The target was an XRE-family HTH-domain DNA-binding transcriptional regulator from Flavobacteriaceae.

Target sequence: MFFVDFCSMSRTRKNPIPEIVVLFGKRIKELRLERKMSQMDVGAALGIDRENIRKYEKGLQEPKLSTIIKFAELFEVDFEKLVSNS

Starting antibody Fv, numbered sequentially along each chain: VH: QVQLVQSGAEVKKPGASVKVSCRASGYNFDTSPISWVRQAPGQGLEWMGWIMPGEGVTDYSQKLQGRVTMTTDTSTNTVYMELRTLQSDDTAVYYCARLGGNSRYGNNDRGLSVWGQGTTVTVSS VL: DVVMTQSPLSLPVTLGQPASISCRSSQSLVYSRGYSYLNWFQQGPGQSPRRLIYKASNRASGVPDRFSGSGSGTDFTLKISRVEAEDVGVYYCMQDLLTRDTFGGGTKVEIK

The two are predicted to dock like this:
């Protein structure tokens, strides 16, 4: 009797990552580097683990609204700069 | 305590290169950029550039672009600054300095918080 | 590049009296809104520089409260409320607005 790994089969494909999540990640990385901050500096400033900062920058994790506001406040930019399509 | 310890003095001829080291201790090396600043005899401070350890991101002053290269060795917590095609007006004390506060884990303040002792580089024919 | 202009170039001072150093930038040092990205350093004779002030008005750890920074945008001032003998040396402003920093030309403070 074969045991099939149903968890492996159910994860064969992921939903496409939304473009806005990828753009958000690029924007916060650009802003971070303009200010010469490490991912750990940003994490310490926002109370967010460094690994999650890395995931946001790579577009691997969609931020909550409250998280986007924290980034906007840290980088001294309007919320719109982080979430607009252009 | 946070410390930056630089390599010893160097004497070079025009056209040569110099590579100055800056070893960091007392904080997480990956948390803060290291900047390099030089000071010619009797002159003011001149910013040269910075490097983000780990990621290797750099930016250099416009004046030195093309002649300077900064690198890191994270296994030894060391930053290197190499200046090529040396001329007599490159004679200076070269400083490394940590960006940010003097916290072990980094911080959110700005400026060059901790400075190395300086490395004298003399370029003479 | 952002040009930083300091004045005066030389500042003879009397012990116990106030002193003031000016720094002007060729463009605003406010990124979007909020802080001005202006630093002050002191370099004693034969010594490495040390940071006094960051973000225009924040005193670095261990810096005596007789040092204060003020100003925003393009015009900045470092004040020493009561000069002491150990305050001699050269003072530099530095902008760190974006990725390329620039120093002012320096102000030499010496006791008359």
């Amino acid at each position: 009797m074969f045991f099939v790994d149903f968890c492996s089969m159910s994860r064969t494909r992921k939903n496409p990552i939304p473009e806005i999540v990828v753009l958000f990640g690029k924007r916060i990385k650009e802003l971070r580097l303009e200010r010469k901050m490490s991912q750990m500096d940003v994490g310490a400033a926002l109370g967010i683990d460094r690994e999650n900062i890395r995931k946001y920058e790579k577009g691997l994790q969609e931020p909550k609204l409250s998280t986007i506001i924290k980034f906007a406040e840290l980088f001294e930019v309007d919320f719109e700069k982080l979430v607009s399509n252009s | 305590q946070v410390q930056l310890v630089q390599s010893g003095a160097e004497v070079k001829k025009p056209g040569a290169s110099v590579k100055v080291s800056c070893r960091a201790s007392g904080y997480n090396f990956d948390t803060s950029p290291i900047s390099w600043v030089r000071q010619a005899p009797g002159q003011g401070l001149e910013w040269m550039g910075w490097i983000m350890p780990g990621e290797g991101v750099t930016d250099y002053s416009q004046k030195l672009q093309g002649r300077v290269t900064m690198t890191t060795d994270t296994s030894t917590n060391t930053v290197y600054m190499e200046l090529r095609t040396l001329q007599s007006d490159d004679t200076a004390v070269y400083y490394c300095a940590r960006l940010g506060g003097n916290s072990r884990y980094g911080n959110n303040d700005r400026g060059l918080s901790v400075w190395g002792q300086g490395t004298t580089v003399t370029v003479s024919s | 590049d952002v040009v930083m202009t300091q004045s005066p170039l030389s500042l003879p001072v009397t012990l116990g009296q106030p002193a003031s150093i000016s720094c002007r930038s060729s463009q605003s040092l406010v990124y979007s809104r909020g802080y001005s990205y202006l630093n002050w350093f002191q370099q004693g004779p034969g010594q490495s520089p040390r940071r006094l002030i960051y973000k225009a008005s924040n005193r670095a750890s261990g810096v005596p409260d007789r040092f204060s920074g003020s100003g925003s945008g393009t015009d900045f001032t470092l004040k020493i409320s009561r000069v002491e003998a150990e305050d001699v040396g050269v003072y530099y402003c530095m902008q760190d607005l974006l990725t390329r920093d620039t120093f002012g030309g320096g102000t030499k403070v010496e006791i008359k």

All structures and binding effects described here were computed and would need to be confirmed by experiment.

The VH Leu99Thr variant's affinity was estimated to be higher than that of the starting design. Both side chains at this CDR-H3 position rested against target Lys36. Elsewhere, VH Ser103 gained a hydrogen bond to the backbone of target Asp41, VH Arg110 approached the like-charged target Arg35, and VH Thr31 lost a backbone hydrogen bond to target Ser38. The smaller threonine may have let the loop settle more favorably. This variant became the parent sequence.

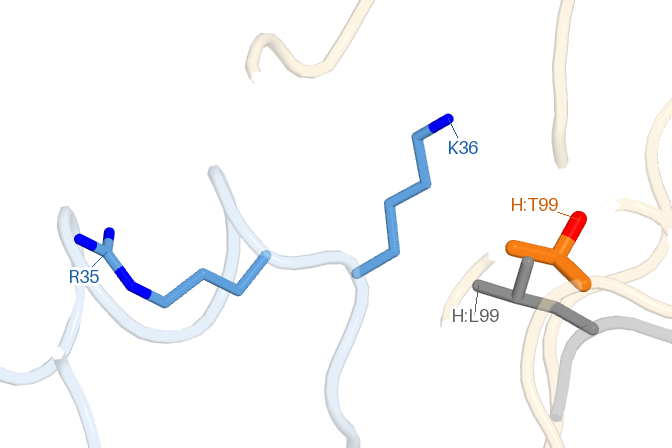
VH Leu99Thr beside target Arg35 and Lys36, with the old side chain gray, the new one orange and target residues blue. Throughout, dashed lines are the polar contacts of just the one model drawn; a bond that most other predictions lack is treated as absent in the text.

When VH Met52Arg was introduced, much looser binding was predicted. The CDR-H2 methionine had lain against target Lys36, Met37 and Ser38, whereas the variant could not be placed reliably on the target. A positive charge beside Lys36 was probably unfavorable, and the parent was kept.

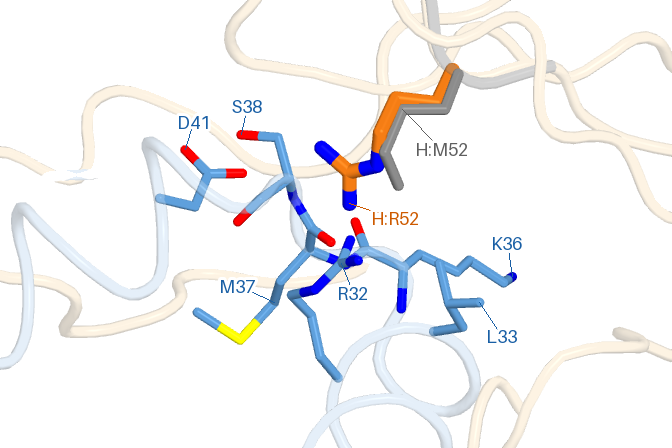
VH Met52Arg laid onto the parent's pose, with target Arg32, Leu33, Lys36, Met37, Ser38 and Asp41.

Scoring of VH Tyr105Pro placed it above the parent sequence in predicted binding. The CDR-H3 tyrosine had made no consistent contact, but proline sat against target Ala44 and Ala45, and its compact nonpolar ring plausibly suited these small helical residues. VL Tyr31 and VL Tyr35 also gained contacts with target Glu76, while the VH Ser103 hydrogen bond disappeared. The mutation was carried forward.

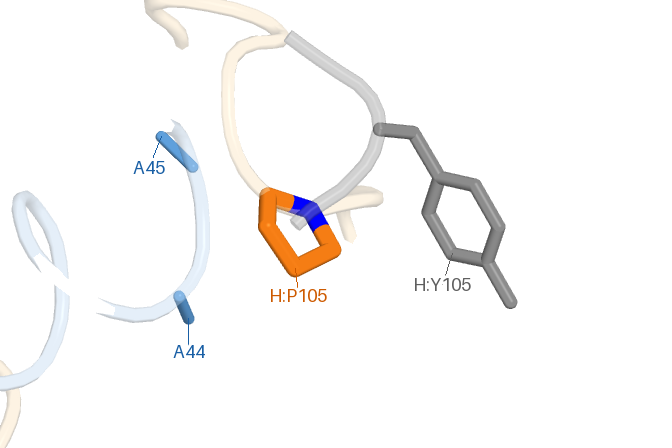
VH Tyr105Pro with target Ala44 and Ala45.

VL Tyr35Ser made little difference to modelled binding and was not retained. The CDR-L1 tyrosine had formed a backbone hydrogen bond to target Glu76, which serine only grazed. VL Ser32 and VL Thr99 also lost backbone hydrogen bonds, perhaps offset by new packing of VH Thr31 against target Met40 and VL Thr99 against target Glu34.

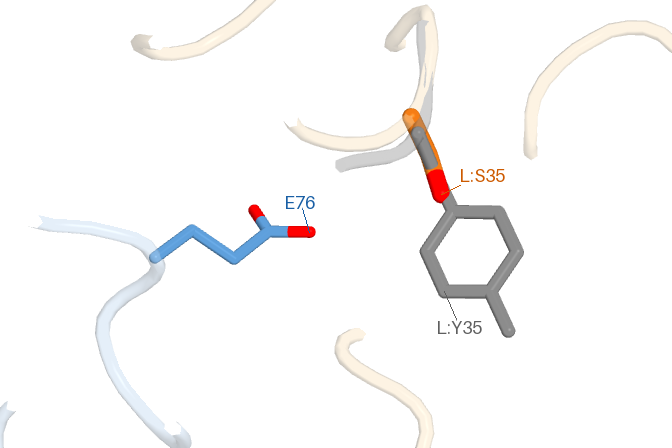
VL Tyr35Ser with target Glu76.

Weaker binding was computed for VH Thr99Trp. Tryptophan still touched target Lys36, but its CDR-H3 neighbors suffered: VH Pro105 left target Ala44, VH Asn108 lost its hydrogen bond to the backbone of target Leu74, and VH Arg110 no longer lay against target Arg35. The bulky ring may have displaced the loop, outweighing contacts gained by VH Thr31 and VL Tyr31. Threonine was kept.

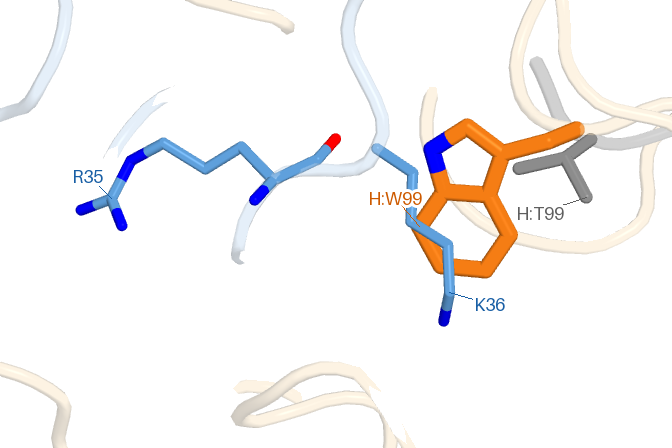
VH Thr99Trp with target Arg35 and Lys36.

The modelled interface after VH Asp30Ser was plausibly as stable as before. Both residues only brushed target Ser38, suggesting that charge at this peripheral CDR-H1 position mattered little. The parent sequence was unchanged.

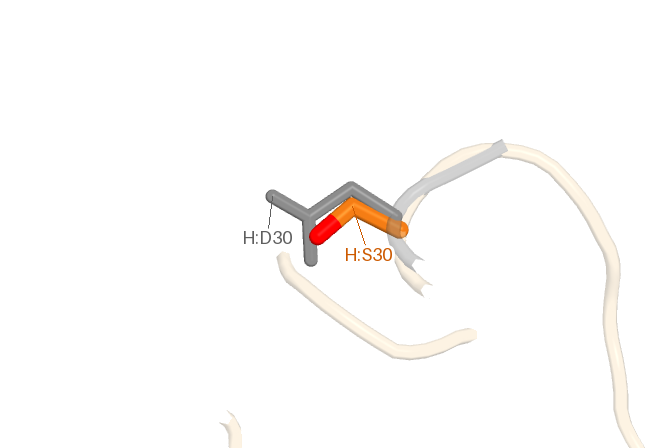
VH Asp30Ser, with no target residue near enough to be drawn.

The VL Tyr31Arg variant's affinity was estimated to be lower than that of the parent sequence, and it was set aside. The CDR-L1 tyrosine had packed against target Arg35 and Glu76. Arginine formed a salt bridge with Glu76 but brought its positive charge close to Arg35. In addition, VL Ser32 lost its backbone pairing with Glu76, and VL Arg33 lost its bonds to target Val77 and Asp78. A neutral ring appeared to fit better between the opposite charges.

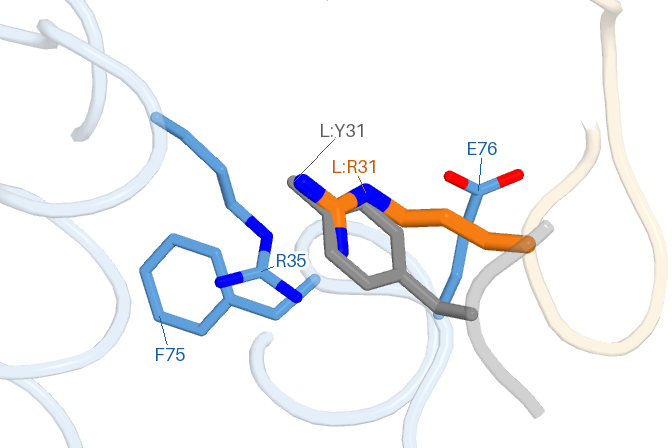
VL Tyr31Arg with target Arg35, Phe75 and Glu76.

When VL Thr99Asn was introduced, predicted binding held steady. This CDR-L3 position exchanged a backbone hydrogen bond to target Lys36 for packing and a backbone-to-backbone hydrogen bond with target Glu34. The trade appeared roughly even, and the mutation was not adopted.

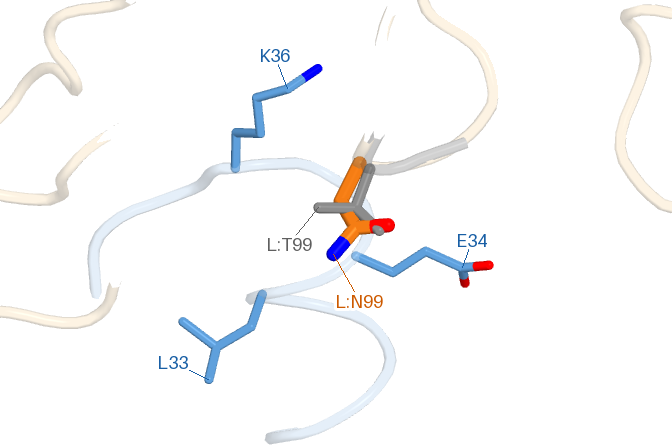
VL Thr99Asn with target Leu33, Glu34 and Lys36.

Scoring of VL Asp101Glu put its predicted binding below that of the parent sequence. The salt bridge from this CDR-L3 position to target Lys36 survived, but VH Pro105 lost target Ala44 and Ala45, and VH Asn108 traded its hydrogen bond to target Leu74 for contact with target Met37. Accommodating the longer acid may have shifted the binder on the target. Aspartate was kept.

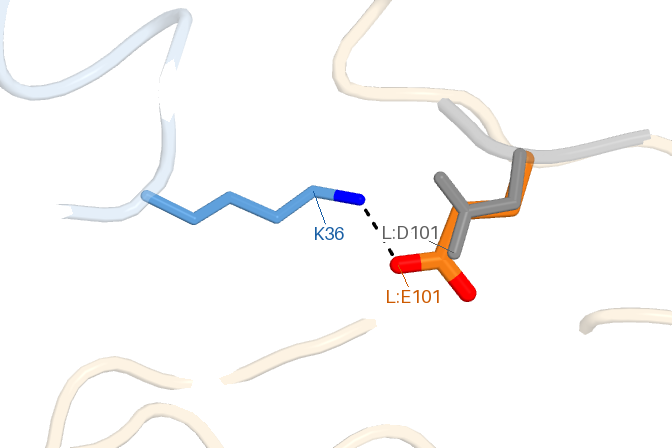
VL Asp101Glu with target Lys36.

VH Arg110Glu made modelled binding weaker and was discarded. The CDR-H3 arginine had lain against target Arg35 despite their like charges, whereas glutamate found no lasting partner. VH Pro105 moved from the target alanines to Met37 and Leu74, and VH Asn108 lost its hydrogen bond. Reach and packing seemed to matter more here than complementary charge.

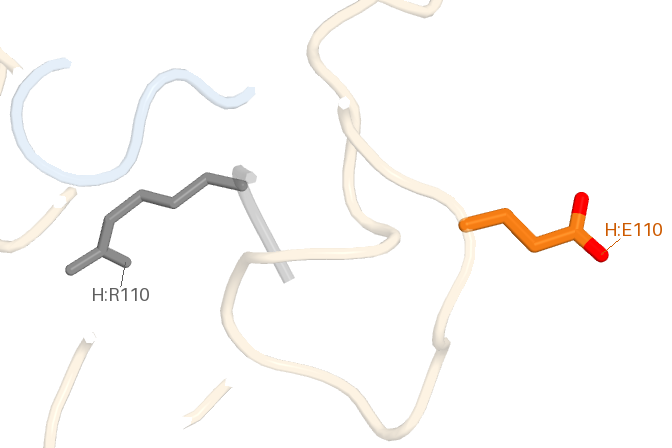
VH Arg110Glu, with the parent laid onto the variant's pose and no target residue near enough to be drawn.

Essentially unaltered binding was computed for VH Thr31Asn. In this comparison the CDR-H1 threonine made the backbone hydrogen bond to target Ser38, a contact that varied between models, while asparagine leaned against target Met40. Neither arrangement appeared preferable, and threonine stayed.

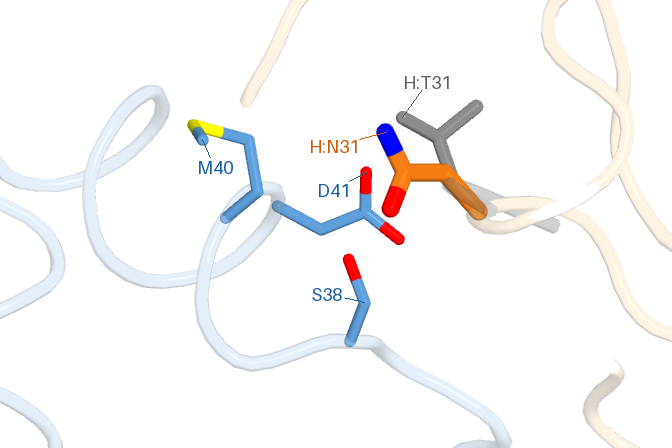
VH Thr31Asn with target Ser38, Met40 and Asp41.

After VL Leu97Ile, the interface was predicted to be about as stable as before. The CDR-L3 leucine had only skimmed target Glu34, and isoleucine made no persistent contact, so there was probably little to lose. The mutation was not carried forward.

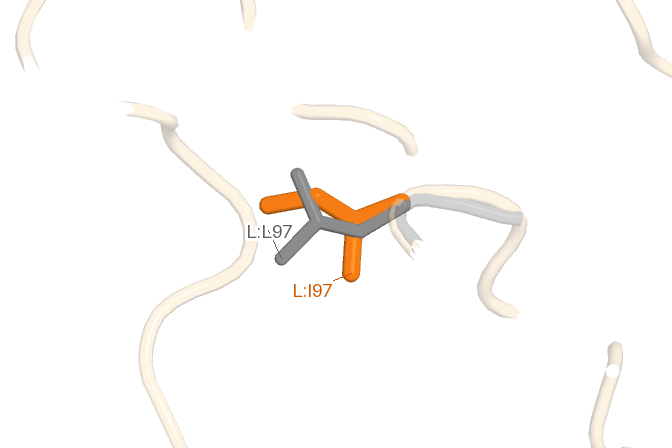
VL Leu97Ile, with no target residue close enough to appear.

The VH Arg110Lys variant's affinity was estimated to be close to that of the parent sequence. Unlike glutamate, lysine preserved the packing against target Arg35, consistent with a preference for a long, basic side chain. It also touched target Lys36 and hydrogen-bonded to the backbone of target Glu34. Nearby VL residues gained contacts with Glu34 but lost others with target Glu76, which may have cancelled any benefit. Arginine was kept.

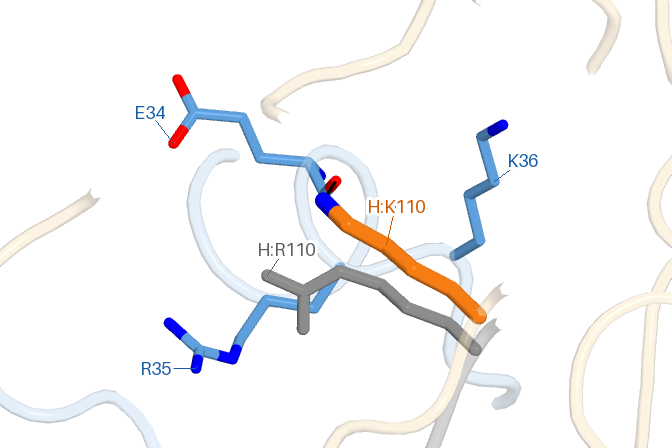
VH Arg110Lys with target Glu34, Arg35 and Lys36.

When VL Thr99Ser was introduced, tighter binding was predicted. The backbone hydrogen bond to target Lys36 gave way to packing and backbone pairing with target Glu34. Asparagine had made the same exchange without benefit, so these contacts alone did not explain the gain, although serine's smaller size may have helped. The mutation joined the parent sequence.

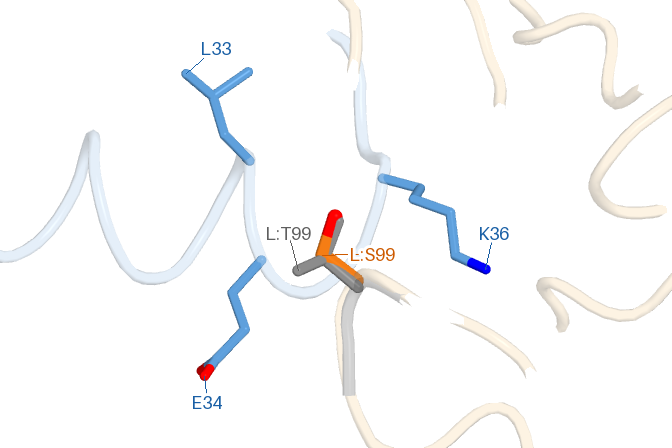
VL Thr99Ser with target Leu33, Glu34 and Lys36.

Scoring of VL Asp101Leu placed it far below the parent sequence in predicted binding, and it was rejected. Leucine could not replace the aspartate's salt bridge to target Lys36, and no dependable model of the complex emerged. Together with the glutamate result, this suggested that both charge and length mattered here.

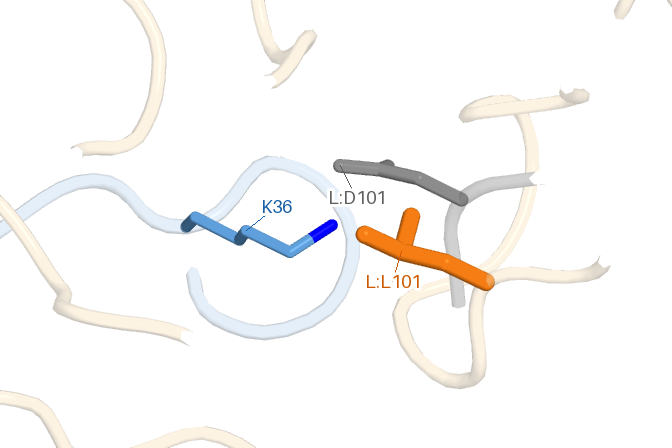
VL Asp101Leu with target Lys36.

VH Pro33Met made computed binding much weaker. Both residues at this CDR-H1 position contacted target Lys36. However, VH Pro105 lost target Ala44, and VL Ser32 and VL Tyr35 lost backbone hydrogen bonds with target Glu76, while VH Glu55 gained a bond to the backbone of target Gln39. Replacing the compact, rigid ring with a long, flexible chain may have altered how the binder sat. Proline was kept.

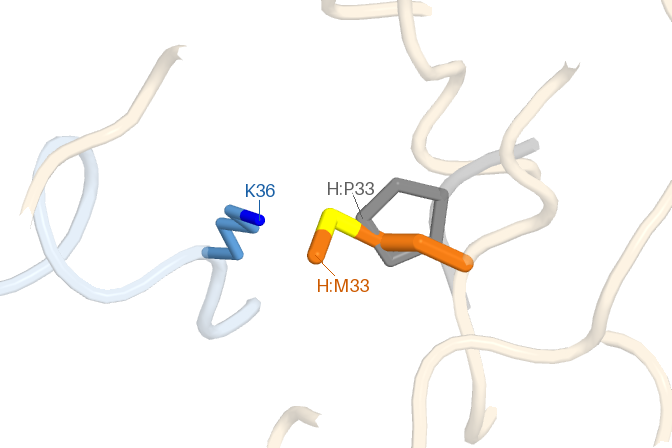
VH Pro33Met with target Lys36.

The best design combined VH Leu99Thr, VH Tyr105Pro and VL Thr99Ser. It was predicted to bind far better than the starting design, and its interface was modelled with confidence.

Final sequence: VH: QVQLVQSGAEVKKPGASVKVSCRASGYNFDTSPISWVRQAPGQGLEWMGWIMPGEGVTDYSQKLQGRVTMTTDTSTNTVYMELRTLQSDDTAVYYCARTGGNSRPGNNDRGLSVWGQGTTVTVSS VL: DVVMTQSPLSLPVTLGQPASISCRSSQSLVYSRGYSYLNWFQQGPGQSPRRLIYKASNRASGVPDRFSGSGSGTDFTLKISRVEAEDVGVYYCMQDLLSRDTFGGGTKVEIK

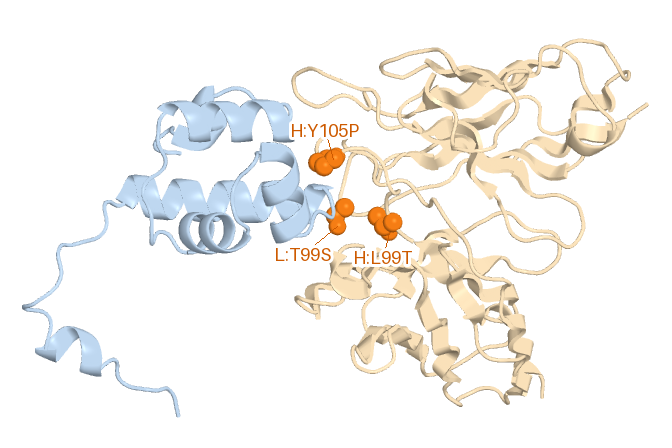
The whole final complex, with the target pale blue, the binder pale orange and side chains that differ from the start as orange spheres.

Overall, the predictions favored a binder that surrounded target Lys36 with VH Pro33, Trp50, Met52 and Thr99 and paired its charge with a short acid, VL Asp101. They also favored a small residue at VL 99 beside target Glu34, proline at VH 105 against target Ala44 and Ala45, and arginine or lysine at VH 110 along target Arg35. In CDR-L1, the preferred arrangement placed a neutral aromatic, VL Tyr31, against target Arg35 and Glu76, with VL Ser32, Tyr35 and Tyr37 hydrogen-bonding to Glu76 and VL Arg33 forming a salt bridge with target Asp78. VH Glu55, Val57 and Asn108 engaged target Arg32, Leu33 and Leu74, respectively, but were never mutated.

The substitutions tried at VH 30, VH 31, VL 35 and VL 97 had little computed effect. The predictions disfavored long or bulky side chains at VH 33 and VH 99, arginine at VH 52 or VL 31, an acid at VH 110, and a longer or nonpolar residue at VL 101. Several of these mutations kept their local contact while others were lost across the interface, so the favored side chains were those that fitted around target Lys36 while leaving the CDR-H3 and CDR-L1 contacts intact.